Substitutions in a nanobody designed against ribosomal protein uL23

The target was large ribosomal subunit protein uL23 from Nitrososphaeria.

Target sequence: MSKETTTKAAASAAEPKKEAPKKEANATAAPTISMTAEEATSLIIAPYVTEKTFNQIEKENKLAFIVAEKASKKEIIEAIQILYEAEATEVNTTRTIRGKKAFVRFKAPEGARDLATKLGLV

Starting nanobody, numbered sequentially rather than by an antibody scheme: EVQLQESGGGLVQAGGSLRLSCAASGSSLKNYLLGWYRQAPGKQREVVAVITMGGRATYVDSVKGRFTISRDNAKNTVYLQMNSLKPEDTAVYYCNVINLLNPRYKEWGKGTLVTVSS

This is the structural model for those sequences.
Amino acid sequence: MSKETTTKAAASAAEPKKEAPKKEANATAAPTISMTAEEATSLIIAPYVTEKTFNQIEKENKLAFIVAEKASKKEIIEAIQILYEAEATEVNTTRTIRGKKAFVRFKAPEGARDLATKLGLV
Amino acid sequence: EVQLQESGGGLVQAGGSLRLSCAASGSSLKNYLLGWYRQAPGKQREVVAVITMGGRATYVDSVKGRFTISRDNAKNTVYLQMNSLKPEDTAVYYCNVINLLNPRYKEWGKGTLVTVSS
């Protein structure tokens, strides 16, 4: 018995409508790049906490991540929303010999602290 | 290292229900992104459902309203309740766990077969 399967799960399944519209719910279009949770995990390699980045959590509401070399700032913002349920307002990136670092500022007050606490980083 | 054990698959008639379980050992799943994927014969593996650390679930359109993913961190287990099953849901179902502290490391279960007959 032969069954033809038409499967489109990956492209549409990860759209988190209920995840709080951290992009301020402005009429600005949804992110122009839609991605699945699987794609998001390929972009975010790990949160990154050192003595320097720890101060940024408290003083600048920023949390650092190691990200894929090819990840754009827009992709990083979307991936963070999908994986960590946190809205970012700003991302700055720096390439280093050991990888690309992304410094993510959060919209929610204390958003970086809250996420770091949930992950057990602080 | 996380080891995963799936259960709950089997043969069921269309319209029926099954509950899949994936129990983890070796580490707590609380900091993990958890999911169910499936692969039908001759097809690529596709996502079915994903649930975040905070419990927010997302689903592929073809299963919305019929399937529910949930997690029980105390039992270190992720579930997939599958209702109103259709023959096109026939596939091997895999649980997947992704460590959000180190997302490059993903663990997959060995799969459990779900067969839906008409």

All structures and changes in binding were computed, and none was measured.

Variant 1 combined p.Gly54Glu in CDR2 with p.Leu100Met in CDR3. Gly54 had grazed target Glu85, while Leu100 had packed against target Leu83 and Tyr84 and made a backbone hydrogen bond to the latter. The variant ranked far worse than the starting design, which remained the incumbent. No reliable pose emerged; repulsion from target Glu85 or a poorer fit by methionine could have been responsible.

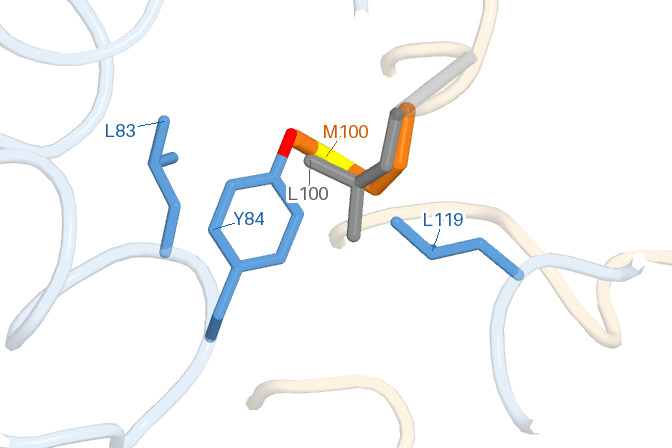
Position 100 in p.Leu100Met near target Leu83, Tyr84 and Leu119, with the old side chain gray, the new one orange and target residues blue. Each close-up shows one of several predicted models, with close polar atoms joined by dashes; the description keeps to bonds found in a majority of the models.

Variant 2 carried p.Met53Ser in CDR2 and p.Pro103Gln in CDR3. Met53 had rested on target Lys118 and Leu119, and Pro103 on target Thr41. The pair was predicted to diminish binding sharply. The complex could not be modelled confidently, perhaps because two nonpolar contact residues had become polar.

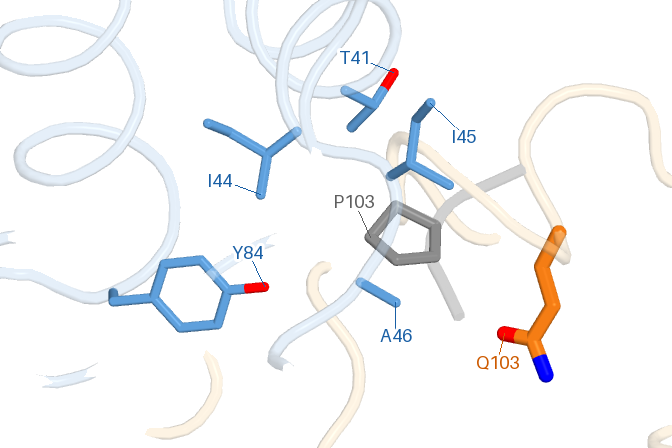
p.Pro103Gln, overlaid on the earlier pose, near target Thr41, Ile44 and Ile45.

Variant 3 altered that proline, the neighbor of target Thr41, alone through p.Pro103Asn. A large predicted loss followed, with no dependable pose. A polar side chain here apparently sufficed to unsettle the interface.

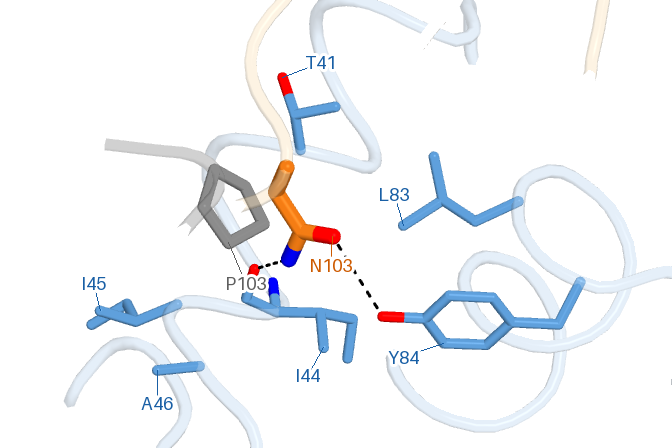
p.Pro103Asn near target Thr41, Ile44 and Leu83.

In variant 4, p.Lys106Asp replaced a CDR3 lysine that had hydrogen-bonded to target Thr41. It scored below the incumbent. The pose shifted and aspartate kept no steady contact, suggesting that the lost interaction mattered in this background.

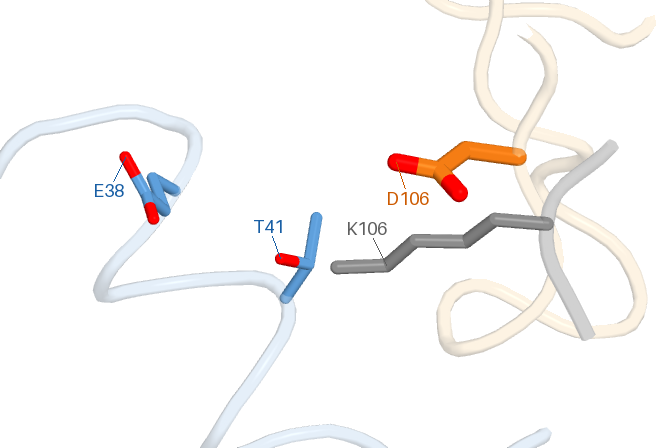
p.Lys106Asp beside target Glu38 and Thr41.

Variant 5 paired p.Thr52Ser in CDR2 with p.Lys106Phe. Thr52 had packed on and hydrogen-bonded to target Glu85, and Lys106 had bonded to target Thr41. The variant was expected to enhance affinity and became the incumbent. In a shifted pose, Ser52 kept the hydrogen bond and Phe106 lay against target Thr41, while binder Leu33 and Ile98 gained contacts with target Leu83 and Ala37, respectively. The added nonpolar packing may explain the gain, although neither substitution was isolated.

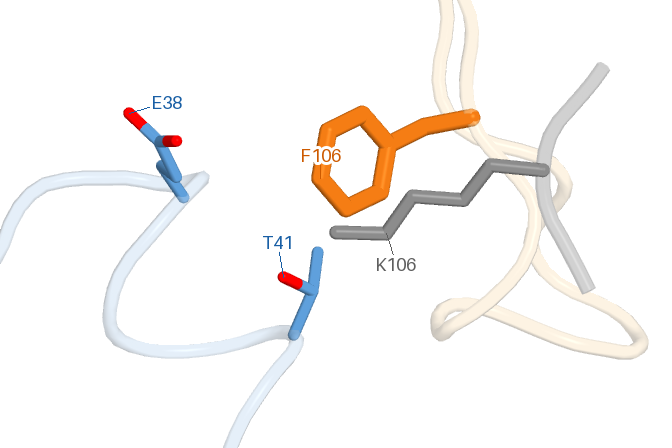
p.Lys106Phe beside target Glu38 and Thr41.

Variant 6 introduced p.Leu100Phe and p.Phe106Leu, at residues that had packed on target Leu83 and Tyr84 and on target Thr41, respectively. It ranked far worse and yielded no credible pose. Both positions stayed hydrophobic, so shape probably mattered at one or both.

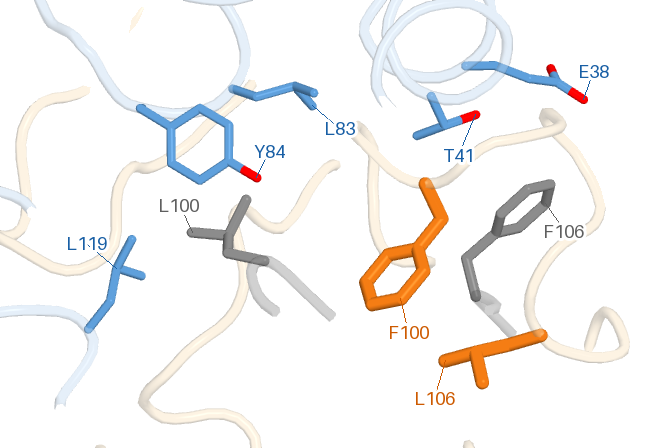
p.Leu100Phe and p.Phe106Leu, overlaid on the earlier pose, near target Thr41, Leu83 and Tyr84.

Variant 7 contained p.Ser52Asp and p.Leu100Arg. Ser52 had hydrogen-bonded to target Glu85, and Leu100 had covered target Leu83 and Tyr84. Affinity was expected to be greatly reduced, and the pose was uncertain. An acid beside a glutamate and a charge on a hydrophobic patch were both plausible causes.

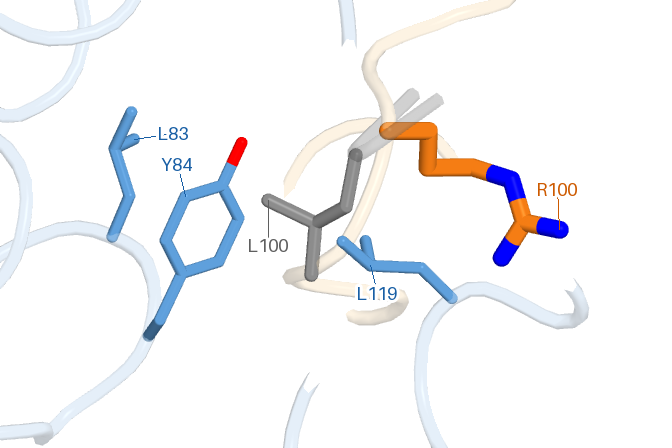
p.Leu100Arg near target Leu83, Tyr84 and Leu119.

Variant 8 made one substitution, p.Asn31Leu, at a CDR1 residue that had only brushed target Lys118 and Leu119. It was predicted to boost binding and was carried forward. Leu31 packed against target Leu119, probably a better partner for leucine than for a polar amide. Binder Ser52 and Pro103 gained packing on target Glu85 and Ile44, respectively, although binder Leu101 lost target Leu121.

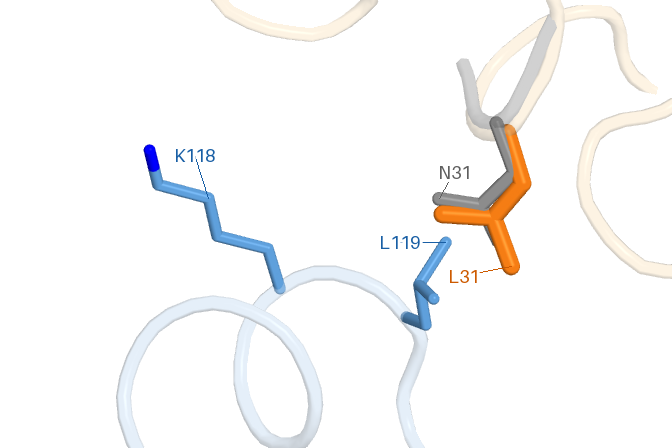
p.Asn31Leu beside target Lys118 and Leu119.

In variant 9, p.Ile98Trp replaced a CDR3 residue seated against target Ala37 and Thr41. The result was a large predicted loss. No trustworthy pose was found, and the rigid indole may have been too bulky to sit against this helix.

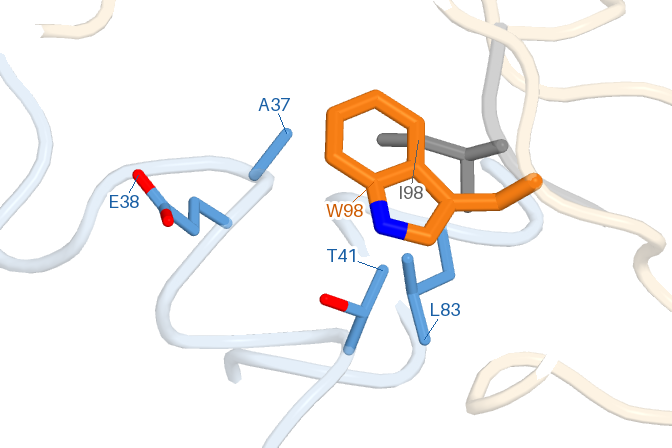
p.Ile98Trp near target Ala37, Glu38 and Thr41.

Variant 10 brought together p.Leu34Ala, p.Pro103Leu and p.Phe106Glu. Leu34, in CDR1, had made no steady contact; Pro103 had touched target Thr41, Ile44 and Leu83, and Phe106 target Glu38 and Thr41. The variant scored above the incumbent and replaced it. Leu103 kept the proline's partners and added packing and a backbone-to-backbone hydrogen bond with target Ile45, in a strand. Ala34 and Glu106 made no steady contact, and the shifted pose lost the contacts that binder Leu33 and Ile98 had gained in variant 5. Unlike proline, leucine has a backbone NH to donate, a plausible but unisolated source of the gain.

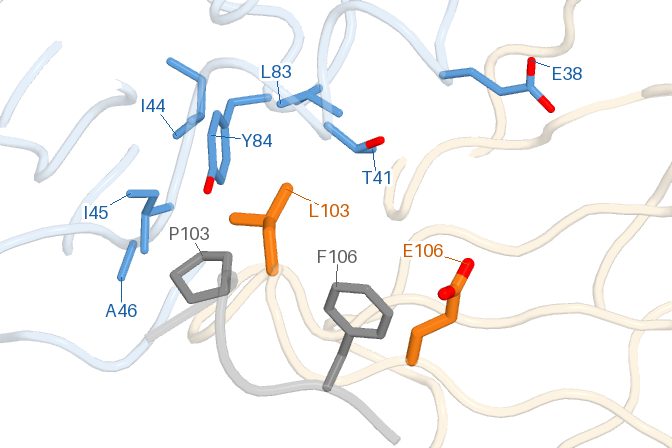
p.Pro103Leu and p.Phe106Glu near target Glu38, Thr41, Ile44 and Ile45.

Variant 11 combined p.Asn102Lys and p.Leu103Ser in CDR3. Asn102 had skimmed target Ile45 and Ala46, whereas Leu103 had bonded to the target strand and packed on its Ile45 and on target Thr41, Ile44 and Leu83. The variant ranked far worse, without a convincing pose. Serine retained a backbone NH, so lost hydrophobic packing was a likely cause, though the lysine may have contributed.

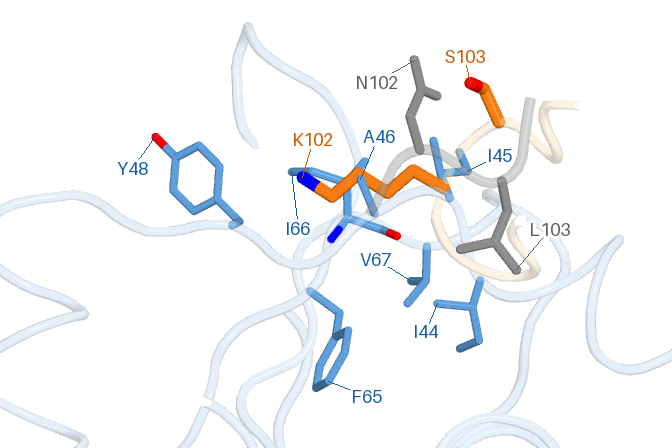
p.Leu103Ser and p.Asn102Lys, overlaid on the earlier pose, near target Ile44, Ile45 and Ala46.

Variant 12 carried p.Ile98Met and p.Leu100Gln. Ile98 had contacted target Thr41, and Leu100 target Leu83 and Tyr84. Binding was predicted to diminish greatly, and no pose was reliable. A polar amide probably suited the hydrophobic patch poorly, but its effect was not separated from that of methionine.

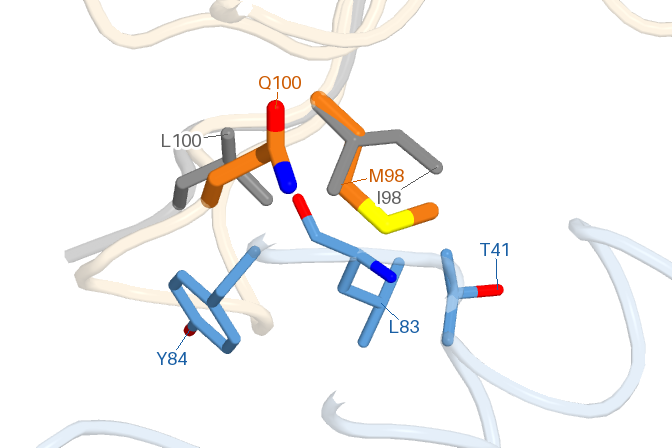
p.Leu100Gln and p.Ile98Met, overlaid on the earlier pose, near target Thr41, Leu83 and Tyr84.

Variant 13 joined p.Leu31Pro, at the residue packed on target Leu119, with p.Asn102Ser, at the one skimming target Ile45 and Ala46. It scored far below the incumbent and could not be placed with confidence. Proline may have removed the leucine contact or distorted CDR1, although an effect of serine was not excluded.

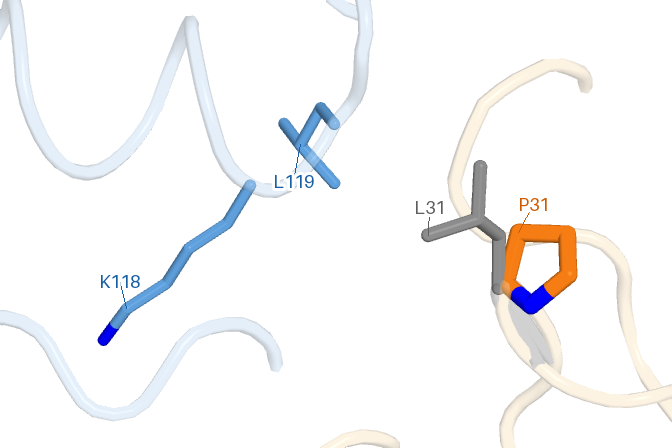
p.Leu31Pro, overlaid on the earlier pose, beside target Lys118 and Leu119.

Variant 14 introduced p.Ser52Tyr and p.Ile98Lys. Ser52 had packed on and hydrogen-bonded to target Glu85, and Ile98 had rested on target Thr41. The pair gave a predicted gain and was retained. In a shifted pose, Tyr52 hydrogen-bonded to the backbone of target Ala37 and packed against target Ala37, Ile82 and Leu83. Lys98 still touched target Thr41 and formed a salt bridge with target Glu38. Binder Met53 gained target Tyr84, while binder Leu103 lost target Thr41 and Leu83. Both new residues combined nonpolar packing with a polar tip that found a partner, so either could have helped.

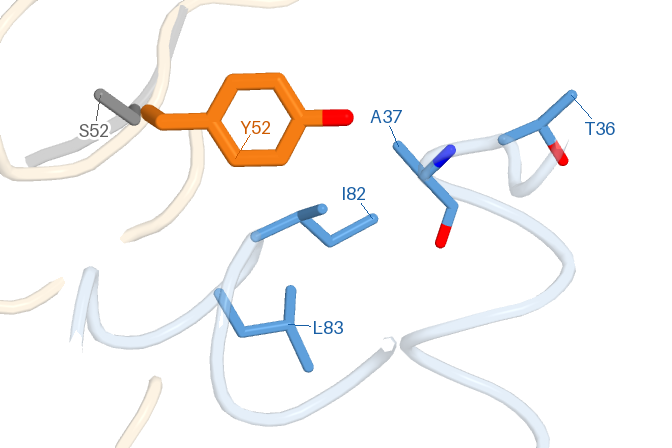
p.Ser52Tyr, with the old binder overlaid on the new pose, near target Ala37, Ile82 and Leu83.

Variant 15 comprised p.Arg56Leu in CDR2 and p.Arg104Asn in CDR3. Arg56 had by then only grazed target Ile82 and Glu85, and Arg104 had packed on target Ile45. The variant was expected to reduce affinity substantially. It adopted a different pose, with Leu56 on target Tyr84 and no steady contact for Asn104. Losing the arginine's support along the strand may have contributed.

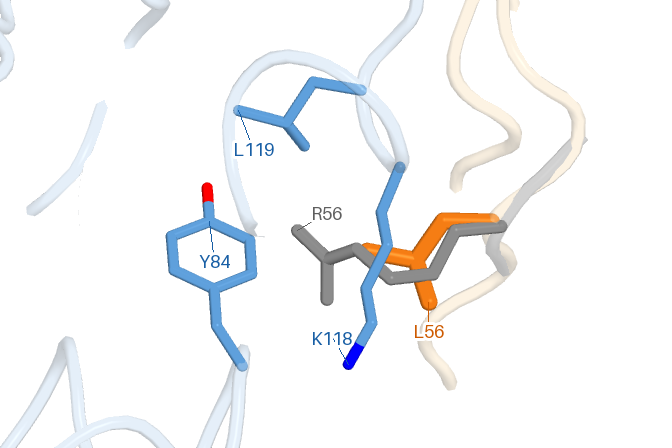
p.Arg56Leu, with the old binder overlaid on the new pose, near target Tyr84, Lys118 and Leu119.

Variant 16 paired p.Tyr52Phe with p.Arg56Met. Tyr52 had bonded to the backbone of target Ala37 and packed on target Ala37, Ile82 and Leu83; Arg56 had lain at the edge of target Ile82 and Glu85. The variant ranked worse. Phe52 kept the packing without the hydrogen bond, and Met56 made a backbone hydrogen bond to target Glu85. As the pose shifted, binder Tyr37 lost its hydrogen bond to target Glu38 and binder Leu103 its packing on target Ile45. The missing hydroxyl may have helped orient the nanobody, although it was not tested alone.

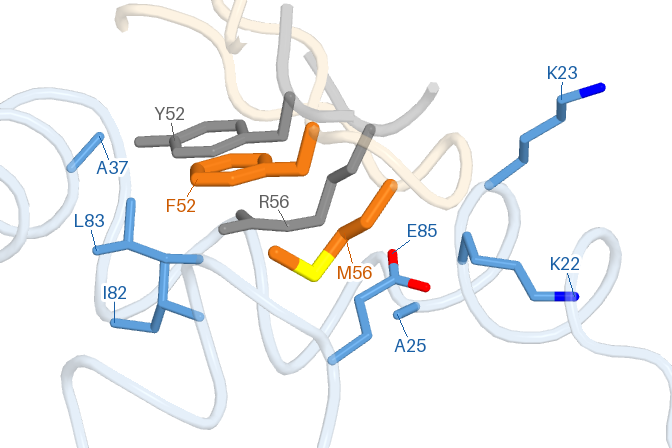
p.Tyr52Phe and p.Arg56Met near target Ala37, Ile82, Leu83 and Glu85.

Variant 14 was the best design overall, ranking far better than the start with a confidently predicted interface. It carried p.Asn31Leu, p.Leu34Ala, p.Thr52Tyr, p.Ile98Lys, p.Pro103Leu and p.Lys106Glu.

Final nanobody: EVQLQESGGGLVQAGGSLRLSCAASGSSLKLYLAGWYRQAPGKQREVVAVIYMGGRATYVDSVKGRFTISRDNAKNTVYLQMNSLKPEDTAVYYCNVKNLLNLRYEEWGKGTLVTVSS

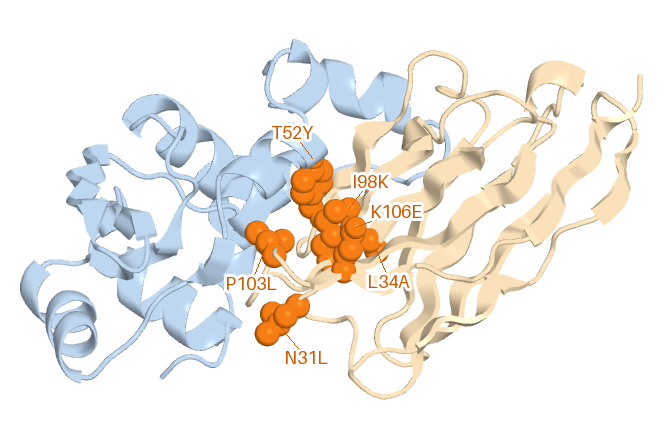
The final complex, with the target pale blue, the binder pale orange and side chains that differ from the start as orange spheres.

The predictions favored hydrophobic binder side chains on three target patches: Leu100 on target Leu83 and Tyr84; Leu31, Met53 and Leu101 around target Leu119; and Leu103 on target Ile44 and Ile45, with its backbone bonded to the strand and binder Arg104 alongside. Near the target helix bearing Ala37, Glu38 and Thr41, they favored side chains able both to pack and to make polar bonds, namely Tyr52 and Lys98, supported by framework Tyr37 and Val50. They disfavored polar residues at binder position 103, tryptophan at 98 and every variant that replaced Leu100, although each of those also carried a second substitution.